The site considered here, on a histidine triad (HIT) family protein, poses a mixed chemical problem. A strand, the loop that follows it and a neighbouring helix place backbone amides, hydrophobic side chains and charges of both signs close together, and a nanobody must accommodate them all with its three CDR loops.

The target sequence is MFARADCVFCAIEAGDAPAKIVARWLDAIAFTPLNPVTPGHTLVIPRVHVPDAVTDPAVTAATMHRAAGFAHEAFDHCNLITSVGEPATQTVFHLHIHVVPRTAGDGLLLPWTPQHAARYLTQD

The starting nanobody sequence is QVQLVESGGGLVQAGGSLRLSCAASGFTSNYYDIYWYRQAPGKEREWVAAISTDGSRTEYADSVKGRFTISRDNAKNTVYLQMNSLKPEDTAVYYCYVSLLREYWGQGTQVTVSA

Here is the predicted structure of the unmutated complex.
Amino acid sequence: MFARADCVFCAIEAGDAPAKIVARWLDAIAFTPLNPVTPGHTLVIPRVHVPDAVTDPAVTAATMHRAAGFAHEAFDHCNLITSVGEPATQTVFHLHIHVVPRTAGDGLLLPWTPQHAARYLTQD
Amino acid sequence: QVQLVESGGGLVQAGGSLRLSCAASGFTSNYYDIYWYRQAPGKEREWVAAISTDGSRTEYADSVKGRFTISRDNAKNTVYLQMNSLKPEDTAVYYCYVSLLREYWGQGTQVTVSA
């Protein structure tokens, strides 16, 4: 089963929903998300429908290969991020890898980024 | 800057063979899939064949399966389309195409197959 009628990413892959496509491979596509967090923020998805990065690791490996190749060509610095499940903020259950370009001081937080600036004030 | 340059087109009689080349330059790596398209006079451009980054996966339009073979030499950044058993219906301008950051088209190479 390669596509689902209720999946917005399957619709984008099929050309049935609009998206700005920025790369095409035989097994994957890359497009701009609706609300990019940085200039150049890109989603890379397999053309086949799998819900997340842990359901079919062979598909995940191929998709990450494409994401890494895209990032190699496009950006000097970036994060490659995929989330599994709603607690990890996944809202579309078609595997996607965020390619998030980074620059110094851009303010984007990661799990290990200090996120409680008031703690520094109490610590002196 | 990225460029795609096709070569190897020409005039051939039906049943004959040609080998097209697509030389890619300006990418920092070989991490791209290459597609061949063709456009006959008065018709829309149509997909013909494609090859993955490492050459491990190839796909063909039904109209060319068994007659055309796509291959890739990443040391030379070149993709080849071997066209055998050519038919007058294969007459077209052949373009190579890459979609990575933006769309890249070559200038095209003319293939003419006479009866």

Residues are numbered sequentially along each chain, without an antibody numbering scheme. All structures and binding outcomes are computed predictions, with no affinity measurements behind them. Each mutant is compared with the baseline, the best design up to that point.

Here S29G, in CDR1, is examined, and it is predicted to enhance binding. The binder's Ser29 only grazes the target's His72 and Glu73, whereas glycine forms a backbone hydrogen bond to Glu73. The binder's Tyr31 also gains a backbone hydrogen bond to the target's Trp25. Glycine's conformational freedom may let the loop settle against the site. The change enters the baseline.

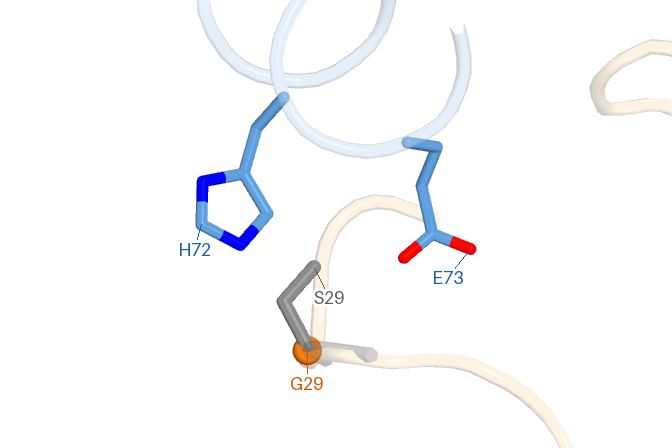
S29G beside the target's His72 and Glu73, with the old side chain gray, the new one orange and target residues blue. Throughout, dashed lines are the polar contacts of just the one model drawn; the text counts only contacts that most of the models share.

Following T28K, also in CDR1, the modelled complex is more stable. Thr28 hydrogen-bonds to the target's Glu73 through both backbone and side chain; lysine keeps the backbone bond and lies against the glutamate. A positive charge near this acid is plausibly favourable, although no salt bridge appears. This change is also carried forward.

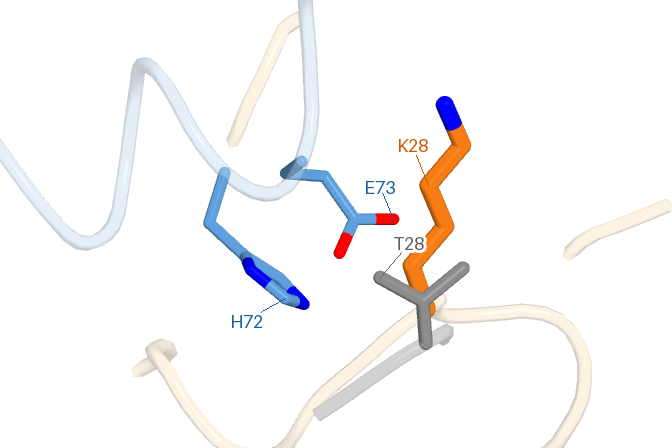
T28K with the target's His72 and Glu73.

The L100F mutant, altered in CDR3, is predicted to bind about as well as the baseline. Leu100 rests on the target's Phe70 and Glu73, and the larger ring also reaches Trp25 and Gly69. Hydrogen bonds shift around the binder's Lys28 and Tyr35, and its Thr53 loses one to the target's Arg66. Gains and losses may cancel, and leucine stays.

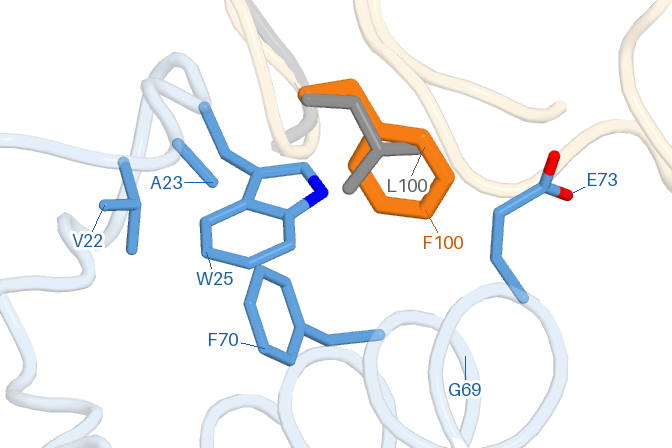
L100F among the target's Trp25, Gly69, Phe70 and Glu73.

When S99L is applied to CDR3, binding is expected to persist essentially unchanged. Ser99 lies against the target's Ala23 and Arg24, pairing with the Arg24 backbone. Leucine preserves this and extends to Ile21 and Val22, while the binder's Tyr35 gains contact with Arg24 and its Gly29 loses the bond to Glu73. Backbone pairing may matter more here than added surface, and serine is retained.

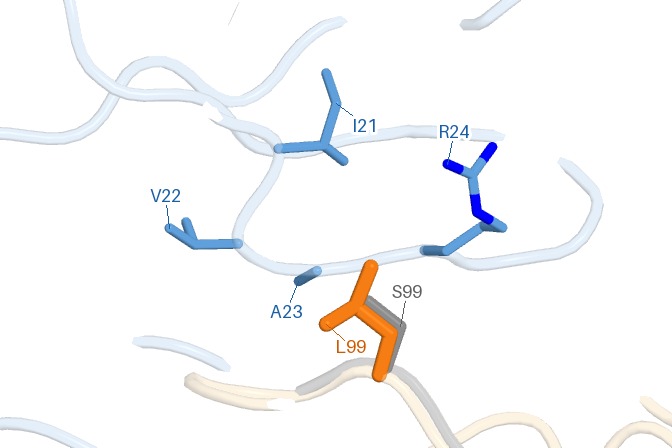
S99L along the target's Ile21, Val22, Ala23 and Arg24.

For Y31H, in CDR1, the prediction is that binding is unaffected. Histidine, like tyrosine, covers the target's Gly69 and His72 and keeps the backbone bond to Trp25. It adds a hydrogen bond to His72, which the binder's Lys28 now touches too, but the Gly29 bond is lost. With no net gain, tyrosine remains.

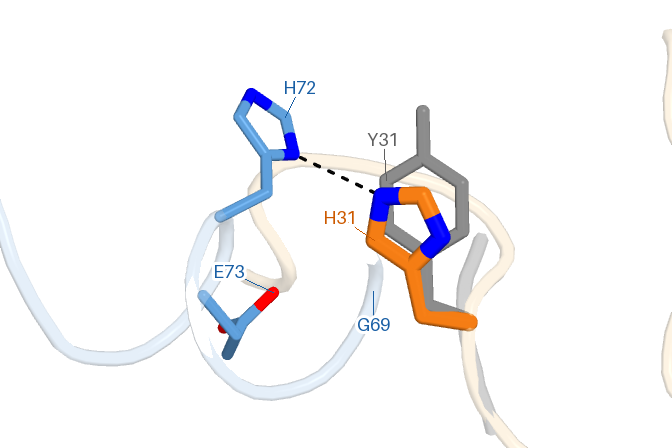
Y31H near the target's Gly69, His72 and Glu73.

The L100M mutant's predicted engagement with the target remains steady. Methionine keeps leucine's contacts with the target's Phe70 and Glu73 and adds Trp25, while the binder's Thr53 again loses its bond to Arg66. This patch appears to accept hydrophobic side chains of several shapes, and the baseline stands.

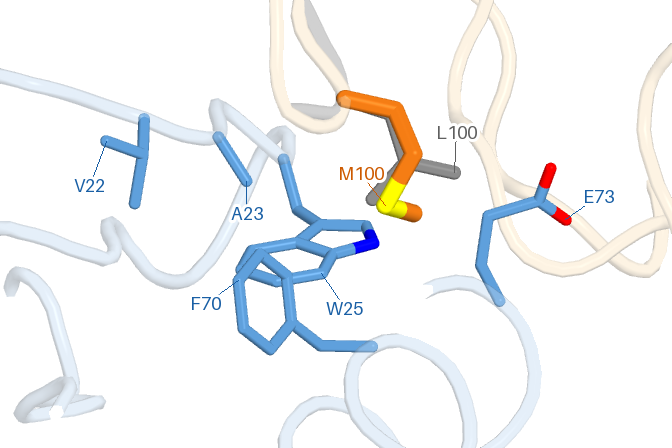
L100M with the target's Trp25, Phe70 and Glu73.

Here Y35V, at the end of CDR1, is examined, and computed binding is unaffected by it. Tyr35 hydrogen-bonds to the backbone of the target's Trp25 and Leu26, while the short, nonpolar valine makes no lasting contact. Those bonds may be worth little more than the bonds to water they replace. Valine is not adopted.

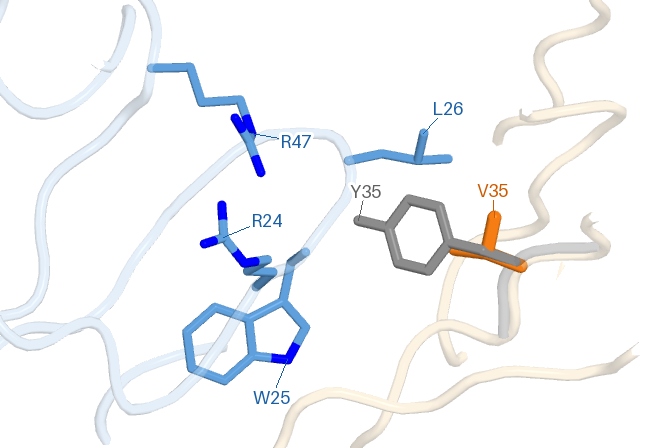
Y35V opposite the target's Arg24, Trp25 and Leu26.

Following Y31F, the predicted complex is about equally stable. Phenylalanine reproduces tyrosine's packing on the target's Gly69 and His72 and its backbone bond to Trp25. The hydroxyl therefore seems dispensable, though removing it brings no advantage, and the baseline is unchanged.

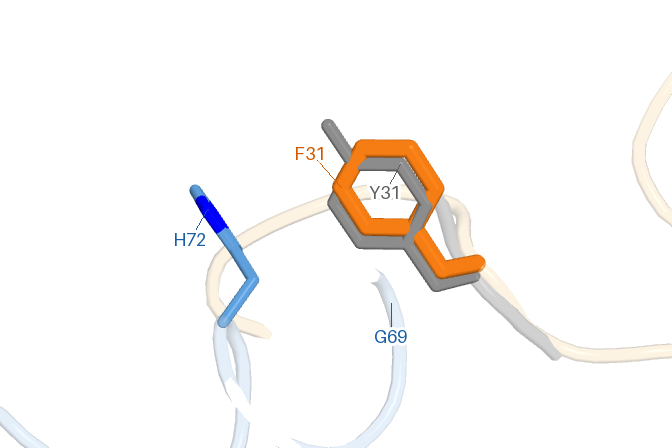
Y31F against the target's Gly69 and His72.

The G26T mutant, altered at the start of CDR1, is predicted to bind worse and is set aside. Both glycine and threonine merely brush the target's Glu73, but the binder's Gly29 loses its bond to that residue. A branched side chain may restrict a backbone shape that positions the loop.

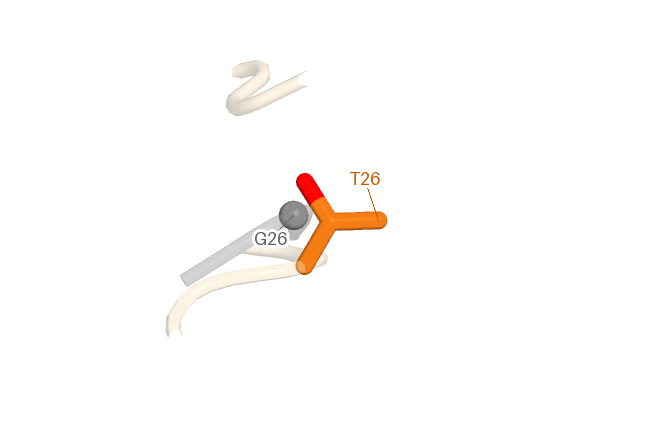
G26T, with no target residue close enough to be drawn.

When G26S is applied, binding is expected to weaken greatly. Serine has no persistent target contact, and the bond from the binder's Gly29 to the target's Glu73 again disappears. That bond is also lost in neutral mutants, so the contacts explain neither the size of the penalty nor why serine fares worse than threonine. Both results suggest that the loop needs glycine itself, which is kept.

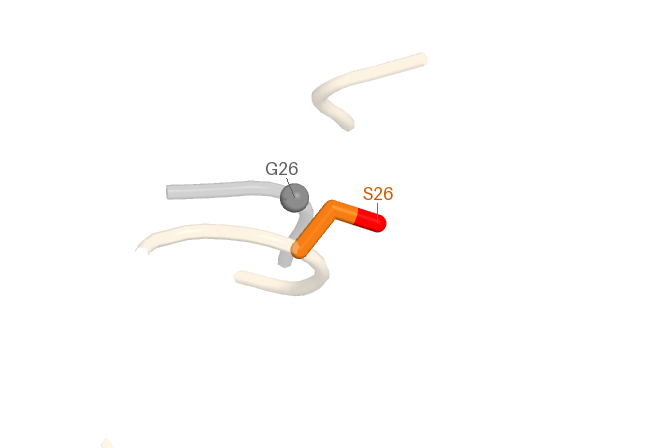
G26S, with no target residue near enough to be shown.

For D33F, in CDR1, the prediction is much poorer binding. Asp33 sits against the target's Trp25 and hydrogen-bonds to the Leu26 backbone. With phenylalanine, the nanobody cannot be placed reliably on the target, so its new contacts are unknown. The ring cannot replace that hydrogen bond and may be too bulky for the space. Aspartate stays.

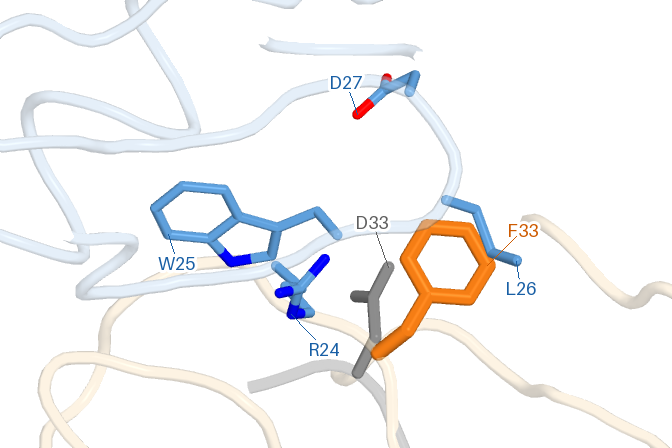
D33F laid onto the earlier design's pose, beside the target's Arg24, Trp25, Leu26 and Asp27.

The S52Y mutant's modelled engagement with the target fades. Ser52, in CDR2, is barely in contact with the target's Leu26 and Arg66; tyrosine packs against Leu26 and Asp27 and hydrogen-bonds to the latter. The binder's Asp33 gains a salt bridge to Arg66, but its Arg57 leaves Leu26. The ring may displace useful packing, although the contacts do not clearly account for the loss. The change is dropped.

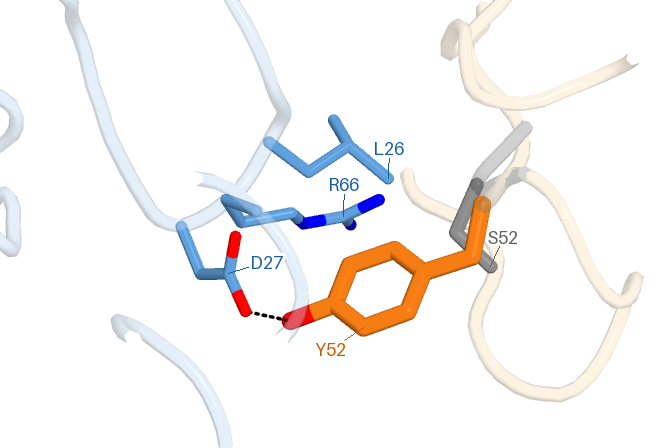
S52Y with the target's Leu26, Asp27 and Arg66.

Here S99K is examined, and it is predicted to diminish binding. Lysine keeps serine's pairing with the target's Arg24, reaches Ile21 and Val22, and hydrogen-bonds to the Ile21 backbone. Since leucine covers the same residues without penalty, the likely cost is a positive charge partly stripped of water near Arg24. Lysine is not kept.

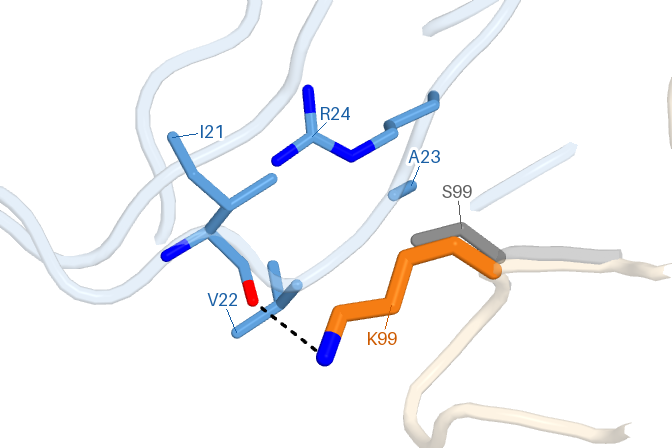
S99K along the target strand from Ile21 to Arg24.

Following S99F, the modelled complex is about as stable as the baseline. Phenylalanine likewise spans the target's Ile21 to Arg24 and preserves the backbone pairing, while the binder's Thr53 loses its bond to Arg66. This supports the inference that lysine's difficulty is charge more than size. Serine again remains.

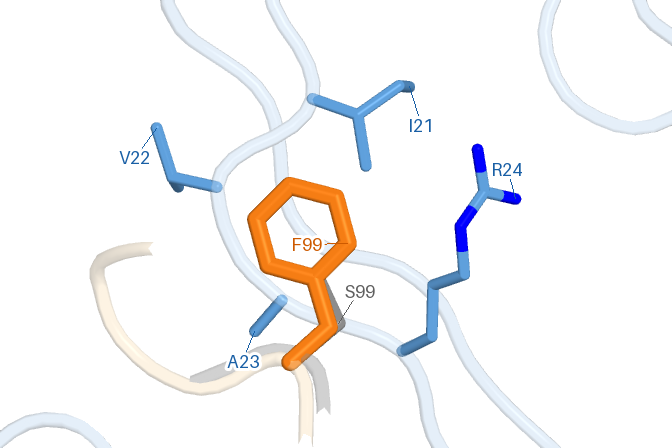
S99F beside the target's Ile21, Val22, Ala23 and Arg24.

The T53D mutant, altered in CDR2, is predicted to bind better. Threonine offers the target's Arg66 a hydrogen bond; aspartate forms a salt bridge with it and hydrogen-bonds to His65. The binder's Asp33 also gains a salt bridge to Arg66, so two carboxylates now meet one guanidinium group. This charge complementarity plausibly explains the gain, and the mutant becomes the baseline.

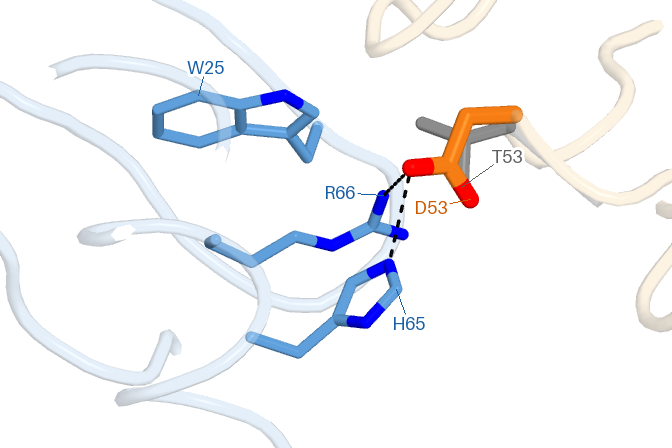
T53D with the target's Trp25, His65 and Arg66.

When L101V is applied to CDR3, binding is expected to hold roughly constant. Valine retains leucine's backbone pairing with the target's Val22 and its packing on Phe70, Glu73 and Ala74. The binder's Leu100 gains contact with Trp25, while its Gly29 loses the bond to Glu73. The smaller aliphatic group seems sufficient but no better, so leucine is retained.

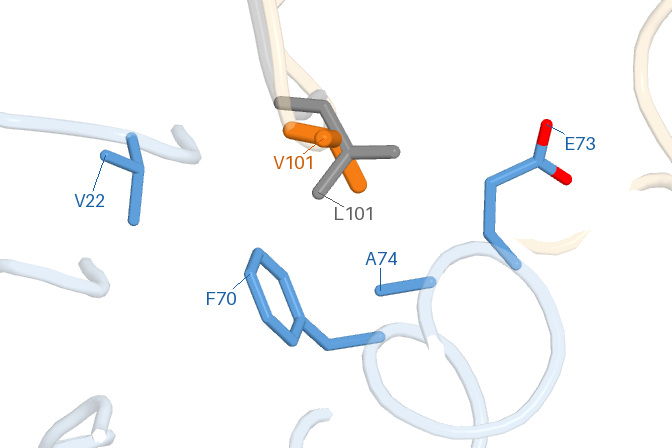
L101V among the target's Val22, Phe70, Glu73 and Ala74.

For Y35N, the prediction is again that binding is unaffected. Asparagine, though polar, does not reproduce tyrosine's bonds to the backbone of the target's Trp25 and Leu26, and makes no stable contact. The binder's Asp53 gains packing on His65, and its Tyr31 loses the bond to Trp25. As with valine, the tyrosine's bonds appear expendable, but the baseline stands.

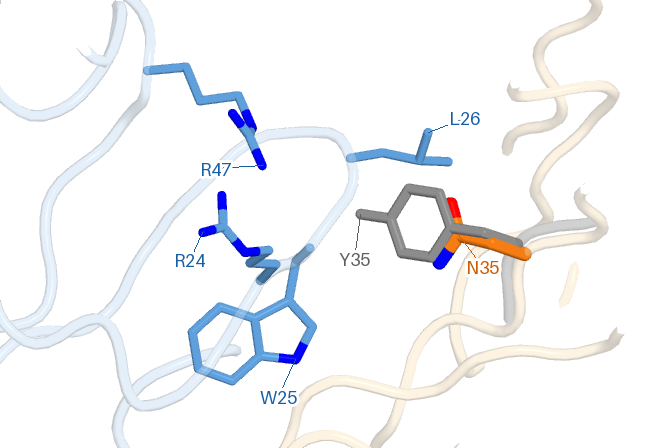
Y35N opposite the target's Arg24, Trp25 and Leu26.

The best design overall combines S29G, T28K and T53D. It is predicted to bind far better than the starting nanobody, and its interface is modelled with confidence.

Its sequence is QVQLVESGGGLVQAGGSLRLSCAASGFKGNYYDIYWYRQAPGKEREWVAAISDDGSRTEYADSVKGRFTISRDNAKNTVYLQMNSLKPEDTAVYYCYVSLLREYWGQGTQVTVSA

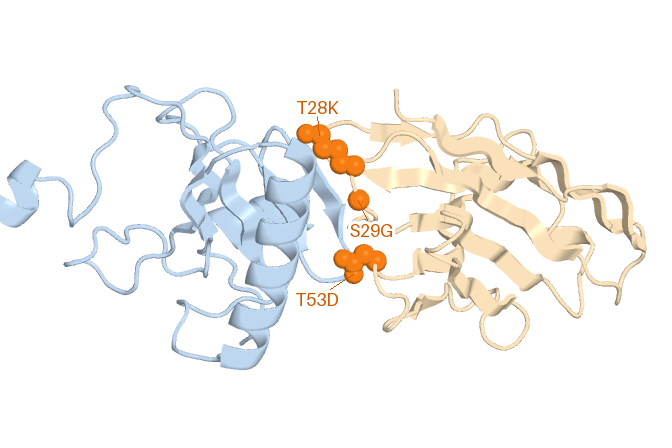
The final complex, with the target pale blue, the binder pale orange and the side chains that differ from the start as orange spheres.

The predictions favour a binder that matches this site's charges and meets its exposed backbone. In CDR1, Lys28 and Gly29 present backbone hydrogen bonds to the target's Glu73, with Phe27 packed alongside and a ring at position 31 covering Gly69 and His72. The binder's Asp33 and Asp53 supply acids for the target's Arg66, and Asp33 also engages the Leu26 backbone. In CDR3, positions 99 and 101 pair with the backbone of the target's Arg24 and Val22; uncharged side chains suit position 99, and hydrophobic ones at 100 and 101 cover Phe70. The binder's Ala50, Arg57 and Glu59 contact the target's Leu26 but are untested, while position 35 is tolerant.

The predictions disfavour replacing the binder's Gly26, placing a bulky aromatic at position 33 or 52, and putting lysine at 99. Enlarging the side chains at 99 and 100 adds contacts without improving predicted binding.